# Fitting a minibinder to a DsbA family protein

The surface we set out to cover, on a DsbA family protein from Pseudomonadota, had three parts: an exposed β-strand, a helical patch beside a pair of cysteines, and a loop with both hydrophobic and charged side chains. A 67-residue minibinder lay across them.

The target: MSTTVTYLFDPLCGWCYGASPAVQKLGQQSGVTLELAPTGLFADGGRRMDAAFAEFAWSNDQRIAQLTGQRFTEAYRQNVLGRHGSPFDSAAMTRALTAVSLTEPQRELDALKTFQEARYVDGQDTGNALVVGVLLRGHALYGDIEHLLGEIEAG

The starting binder: MKEREYRPVKPEGMTDEEWDELTLKIMKVLMKNEIPGLFDAKEAKEVREKIPKIIEEAAEERKRRNQ

Folding the sequences together gives this model.
Amino acid sequence: MSTTVTYLFDPLCGWCYGASPAVQKLGQQSGVTLELAPTGLFADGGRRMDAAFAEFAWSNDQRIAQLTGQRFTEAYRQNVLGRHGSPFDSAAMTRALTAVSLTEPQRELDALKTFQEARYVDGQDTGNALVVGVLLRGHALYGDIEHLLGEIEAG
Amino acid sequence: MKEREYRPVKPEGMTDEEWDELTLKIMKVLMKNEIPGLFDAKEAKEVREKIPKIIEEAAEERKRRNQ
Repeated sequence: MSTTVTYLFDPLCGWCYGASPAVQKLGQQSGVTLELAPTGLFADGGRRMDAAFAEFAWSNDQRIAQLTGQRFTEAYRQNVLGRHGSPFDSAAMTRALTAVSLTEPQRELDALKTFQEARYVDGQDTGNALVVGVLLRGHALYGDIEHLLGEIEAG
Repeated sequence: MKEREYRPVKPEGMTDEEWDELTLKIMKVLMKNEIPGLFDAKEAKEVREKIPKIIEEAAEERKRRNQ
């Protein structure tokens, strides 16, 4: 018998990254089925990084770090928040997670974690679809997922 | 798959700044749960149905303020 718990999130939400250890732990409990449900709230919004938004995000990120213990590195601050003009857009990651859900659904939570750590720890621009594609290839060579991402981006 | 195709759309006339504030506020509310972002199936359905209504109400309030 399994209880279904739904995780409503956006891959670019710092609070969602802060919750990652708790969500991972819940997904490992027997009797729990974890369903991922991206909200799309930060997808295709047109927001671009600037100094004011970077400062706002960093301030929230520091509070999240204090409350959760999750790391927000200097690489993230400099290479992601400091990359002015880059898009604040979760569309690529959301499409990638959807592709994973259709092909290897039990790996979707790990894919989300990979994207979040790439952003917040490694300082990679996960608003960029090419970066997202490389991250999927780097962690597991999902031929079907790579093909699906190409079709979603082309269409 | 249909639950994954939901994507909120910025209402016509709303500025990017207003949209950014609204979407951040919605996400902040979702993350205030005791286990942030986690809902049972009934709650998740209710929350997902409310998001478009919250956006519509914000768009209507903006129109009233600009009159």

All structures and effects on binding here came from computation, not experiment. Each variant carried a swap in the binder and was compared with the parent sequence, meaning the best design up to that point.

## The N-terminal loop and first helix

When it came to M1H, predicted binding stayed about where it was. Histidine rested against the target's L102 just as methionine had, so this contact apparently did not require methionine. We kept M1.

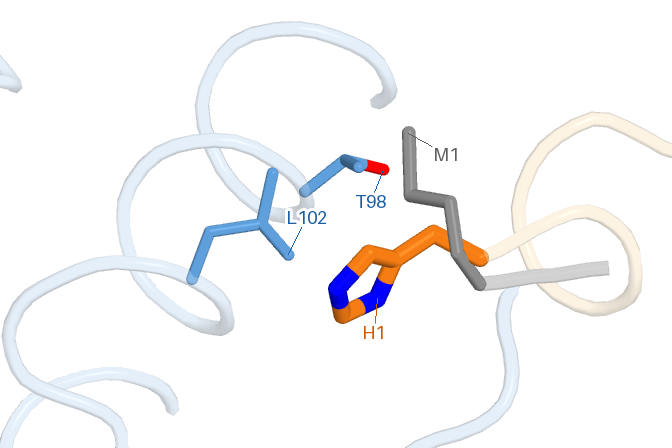
M1H near target T98 and L102, with the old side chain gray, the new one orange and the target's residues blue. Each close-up shows one of several predicted models, with close polar atoms joined by dashes; the discussion ignores those that don't recur across predictions.

Against the target, the R7I variant was predicted to perform on par with the parent sequence. Arginine had formed a salt bridge with the target's D44, but also sat near the like-charged R95. Isoleucine gave up both and leaned on the target's L41, plausibly an even trade. R7 stayed.

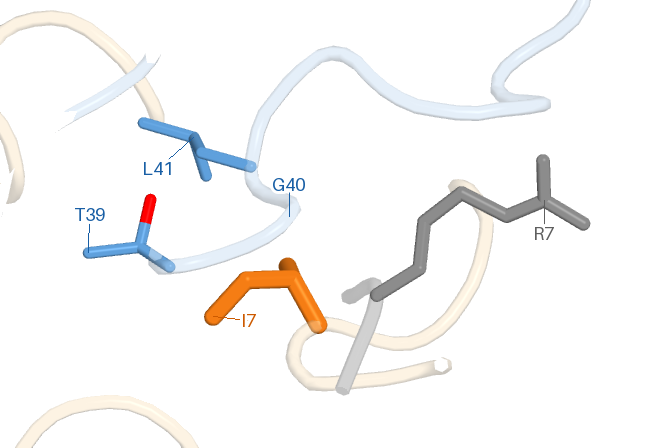
R7I near target T39, G40 and L41, with the old binder laid onto the new pose.

Versus the parent sequence, I26M was predicted to bind worse. Isoleucine, in the first helix, had nestled against the target's L41, and methionine gave no reliable docked arrangement. A compact, branched side chain may have suited that spot better than a long, flexible one.

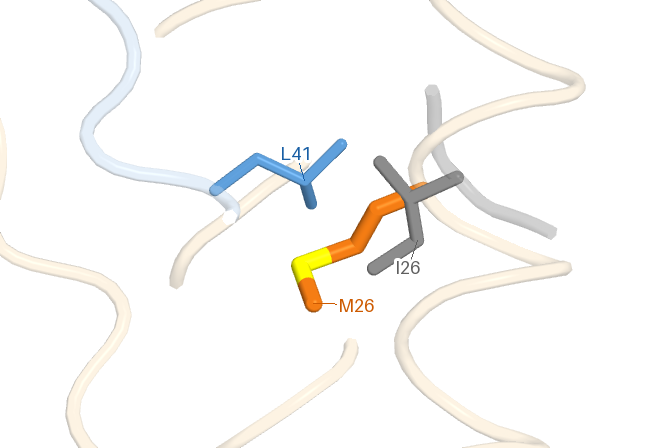
I26M beside target L41.

## The strand and second helix

Now, with D40L, predicted binding got better. Aspartate, on the binder's strand, had only grazed the target's T4, and leucine only grazed T3 and T4. Next door, however, the binder's A41 gained a backbone hydrogen bond with T4. Leucine favors strands more than aspartate does, so it may have helped extend the pairing between the chains. This variant became the parent sequence.

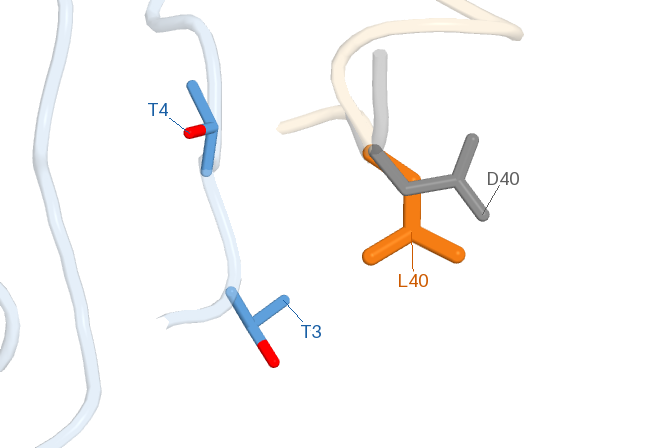
D40L beside target T3 and T4.

The I51M variant performed far worse than its parent in the prediction and could not be placed with confidence. Isoleucine, in the second helix, had scarcely reached the target's L41. So faint a contact did not explain the loss, though I51 may have supported the binder's own fold.

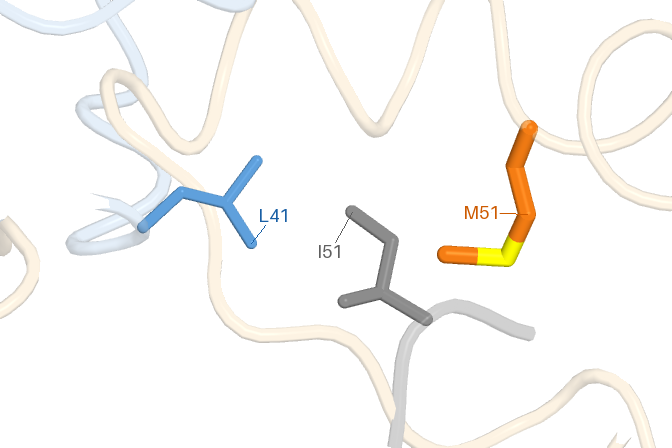
I51M near target L41, with the variant laid onto the earlier design's pose.

## Around the target's loop

Versus the parent sequence, P8I was predicted to bind far worse. Proline had lain against the target's G40 and L41, while isoleucine left the docking uncertain. Proline's ring restricts the backbone and may have held the binder's loop in shape for this contact.

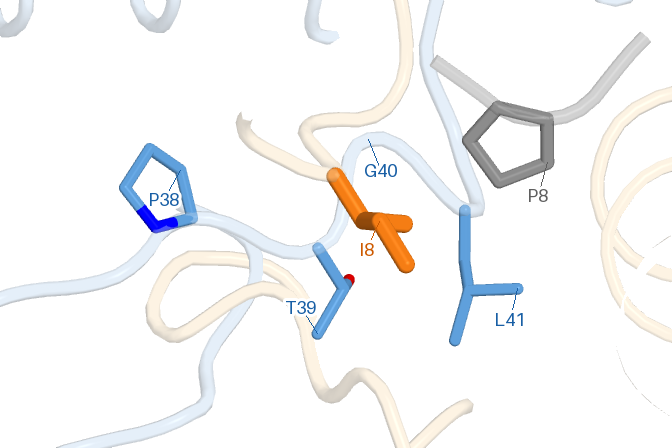
P8I near target P38, T39, G40 and L41, with the variant laid onto the earlier design's pose.

When it came to T23Q, modelled binding got far worse. In the parent, this first-helix threonine fitted against the target's L41 and F42 and hydrogen-bonded to R47. Glutamine yielded no dependable complex. It can form hydrogen bonds too, but was probably too long for the space.

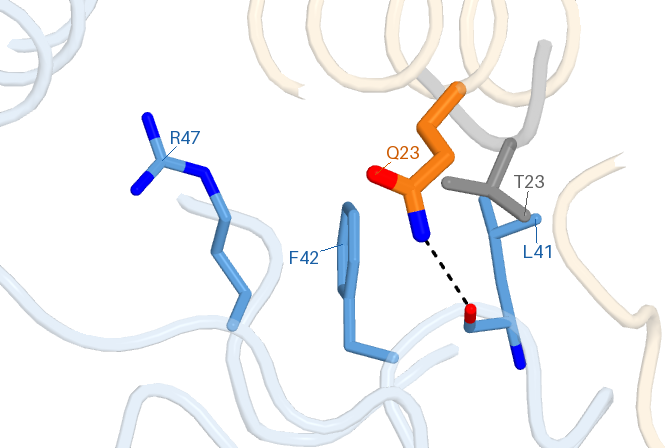
T23Q with target L41, F42 and R47.

Against the target, the R7E variant was predicted to perform far worse than the parent, with no trustworthy pose. Arginine's salt bridge partner had been the target's D44, which glutamate would be expected to repel. Since isoleucine had been tolerated earlier, the added negative charge was a likelier culprit than the missing bridge.

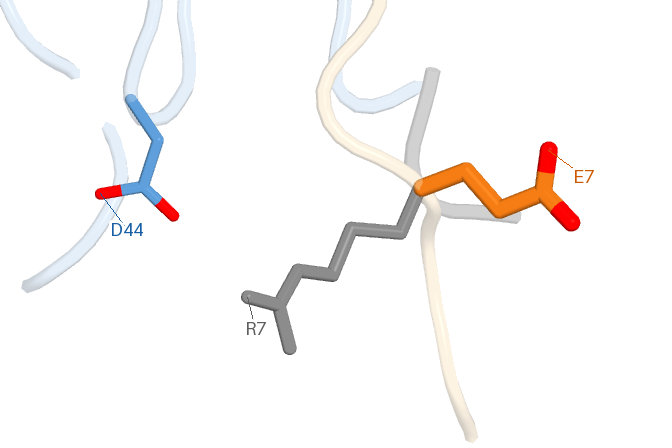
R7E with target D44.

Compared with the parent, R4I bound far worse in the model and found no convincing placement. In the starting design, this loop arginine had hydrogen-bonded to the target's S101 and L36 backbone and formed a salt bridge with E108. In the current parent it merely brushed T98, so its contacts there did not account for the drop.

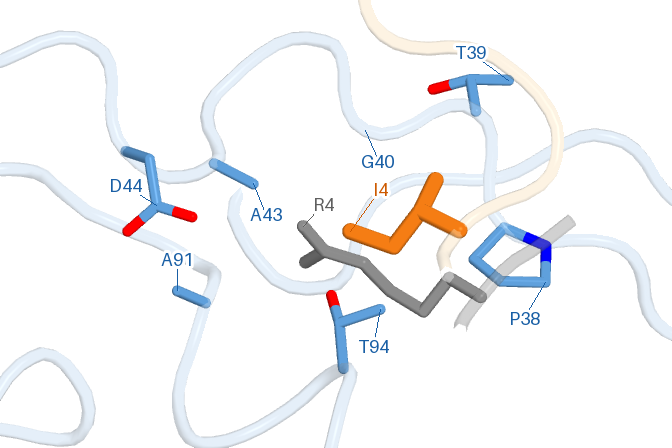
R4I near target P38, T39, G40, A43, D44, A91 and T94.

## The N-terminus and the face of the first helix

With M1L, predicted binding got worse. Leucine kept methionine's contact with the target's L102 and added I152. Elsewhere, the binder's R7 settled against target D44, and its L24 against target F56. These gains left the decline unexplained, a reminder that more contact need not mean a better design.

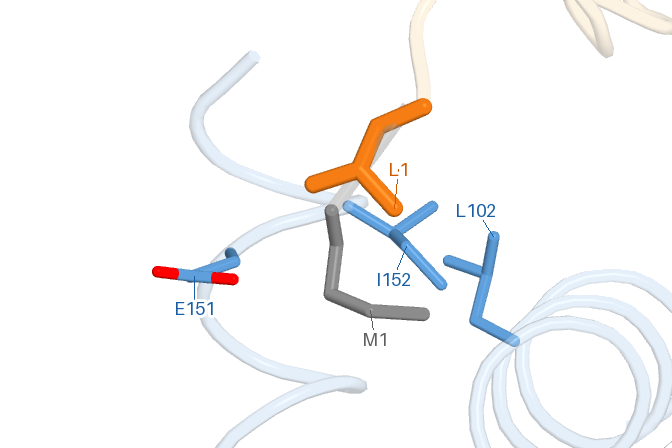
M1L near target L102, E151 and I152, with the old binder laid onto the new pose.

Against the target, the L24M variant was predicted to perform better than the parent sequence. Leucine had touched the target's F42, whereas methionine reached both F42 and F53. Its flexible, sulfur-bearing chain suits aromatic rings, which probably outweighed a lost contact between binder L30 and target L8. We carried L24M forward alongside D40L.

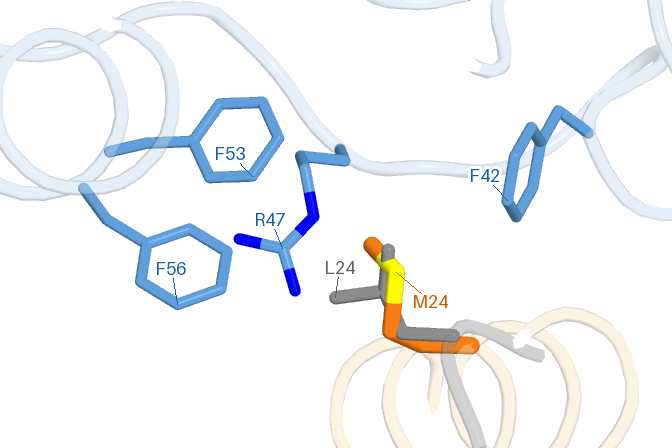
L24M with target F42, R47, F53 and F56.

Versus this new parent, P8I was predicted to bind far worse. Proline's fit against the target's G40 and L41 again gave way to an unreliable pose. The same result in both backgrounds strengthened the case for a rigid residue here.

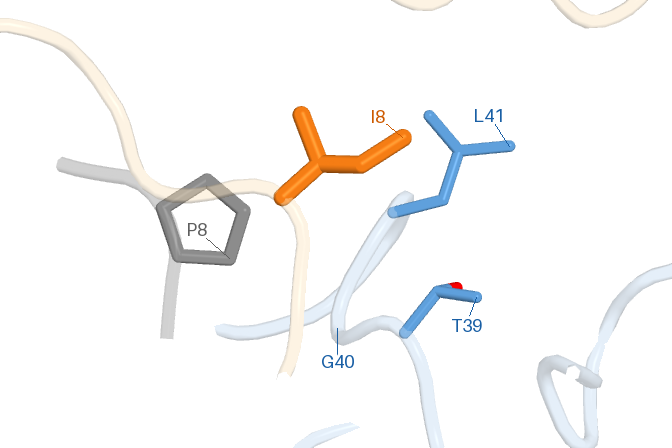
P8I near target T39, G40 and L41.

## Along the paired strands

Now, when it came to L38I, computed binding got far worse. Leucine had reached from the binder's strand into a hydrophobic pocket formed by the target's V5, Y7, V23 and L26. Isoleucine produced no credible complex. The two are isomers, which suggested that the pocket cared about where the side chain branched.

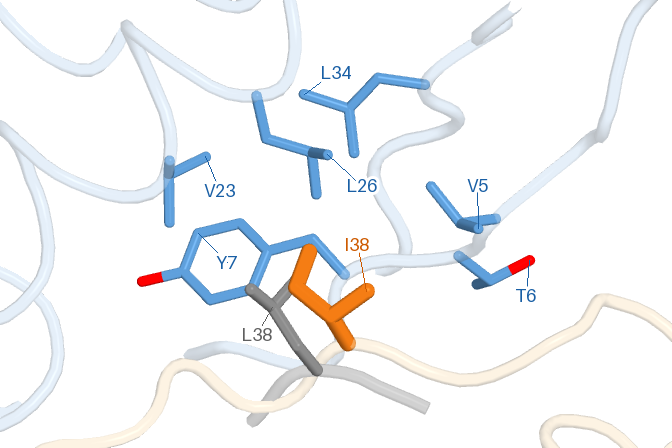
L38I with target V5, T6, Y7, V23, L26 and L34.

The neighboring F39L variant was predicted to perform far worse than the parent, and its docking was uncertain. Phenylalanine had covered the target's L8 while its backbone hydrogen-bonded to T6. Leucine has the same backbone groups, so the loss more likely reflected the missing ring, which may have braced the strand.

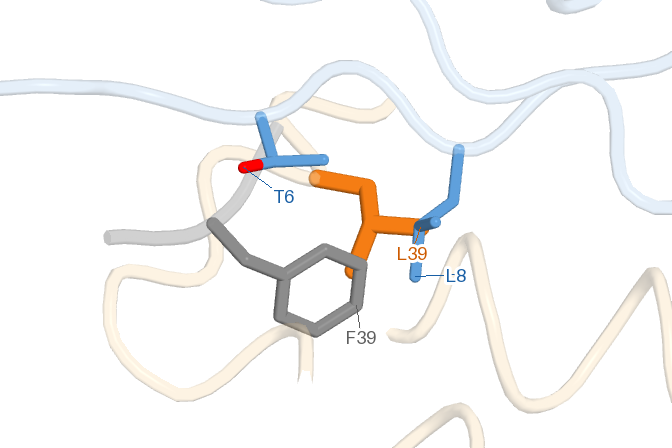
F39L near target T6 and L8, with the variant laid onto the earlier design's pose.

Versus the parent sequence, the reversal L40D was predicted to bind worse. Leucine had skimmed the target's T3, T4 and V5, and aspartate skimmed only T4. The backbone hydrogen bond from binder A41 to T4 disappeared, as did the contact between binder L38 and target V23. This supported the idea that L40 helped seat the strand, and it stayed.

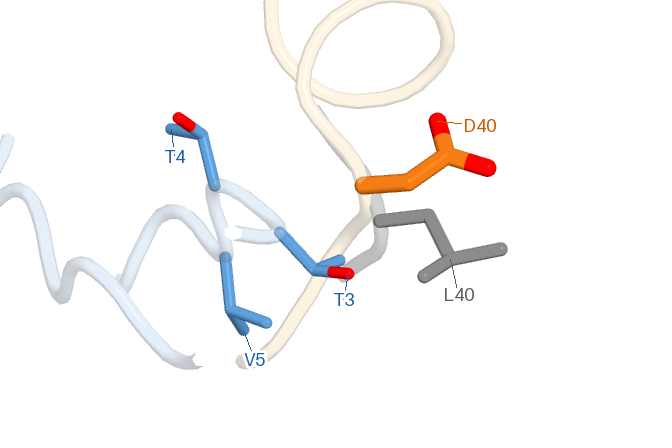
L40D beside target T3, T4 and V5.

## Where the first helix meets the target's glycines

When it came to D16Q, predicted binding got better. Aspartate had made only glancing contact with the target's G46. Glutamine lay against G46 and hydrogen-bonded to the backbone of G45, while the binder's W19 gained a contact with G45. Glycines leave the backbone accessible, which probably suited a longer side chain with a neutral amide. We kept this swap.

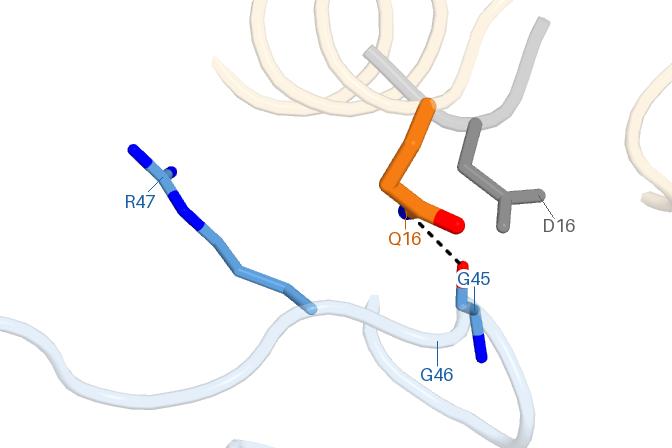
D16Q with target G45, G46 and R47.

## What this surface asked of a binder

The best design overall was D16Q + L24M + D40L. It ranked far above the starting binder in predicted binding, with a confidently modelled interface.

Its sequence: MKEREYRPVKPEGMTQEEWDELTMKIMKVLMKNEIPGLFLAKEAKEVREKIPKIIEEAAEERKRRNQ

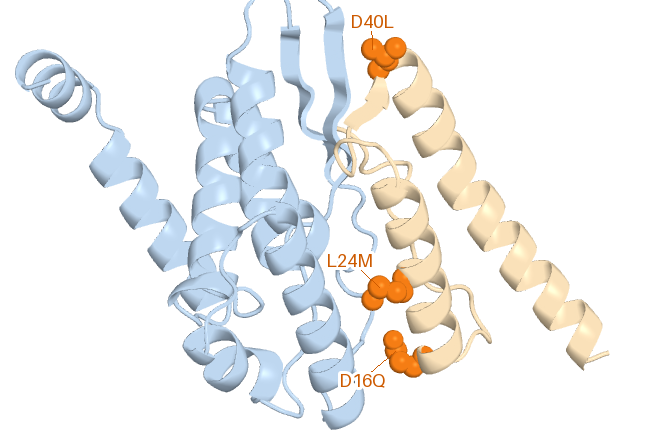
The final complex, with the target pale blue, the binder pale orange and the side chains that differ from the start as orange spheres.

The predictions favored a binder strand paired with the target's, through backbone hydrogen bonds from binder G37, F39 and A41 to target L8, T6 and T4. That strand did best with leucine at 38 for the hydrophobic pocket, an aromatic ring at 39, and leucine rather than aspartate at 40.

Around the target's L41, F42 and F53, they favored a close fit from the binder's rigid P8, small T23, flexible M24 and branched I26. Beside the target's glycines, they preferred an amide at binder position 16. The binder's M27 and M31 covered the cysteine region and its D20 formed a salt bridge with target R47, though these positions were never varied.

The predictions argued against a negative charge at binder position 7, a longer side chain at 23, and leucine at 1. They also favored keeping R4 and I51 despite their faint contacts. Even conservative-looking swaps such as L38I were costly in the models, so hydrophobic side chains had to be chosen for shape, position by position.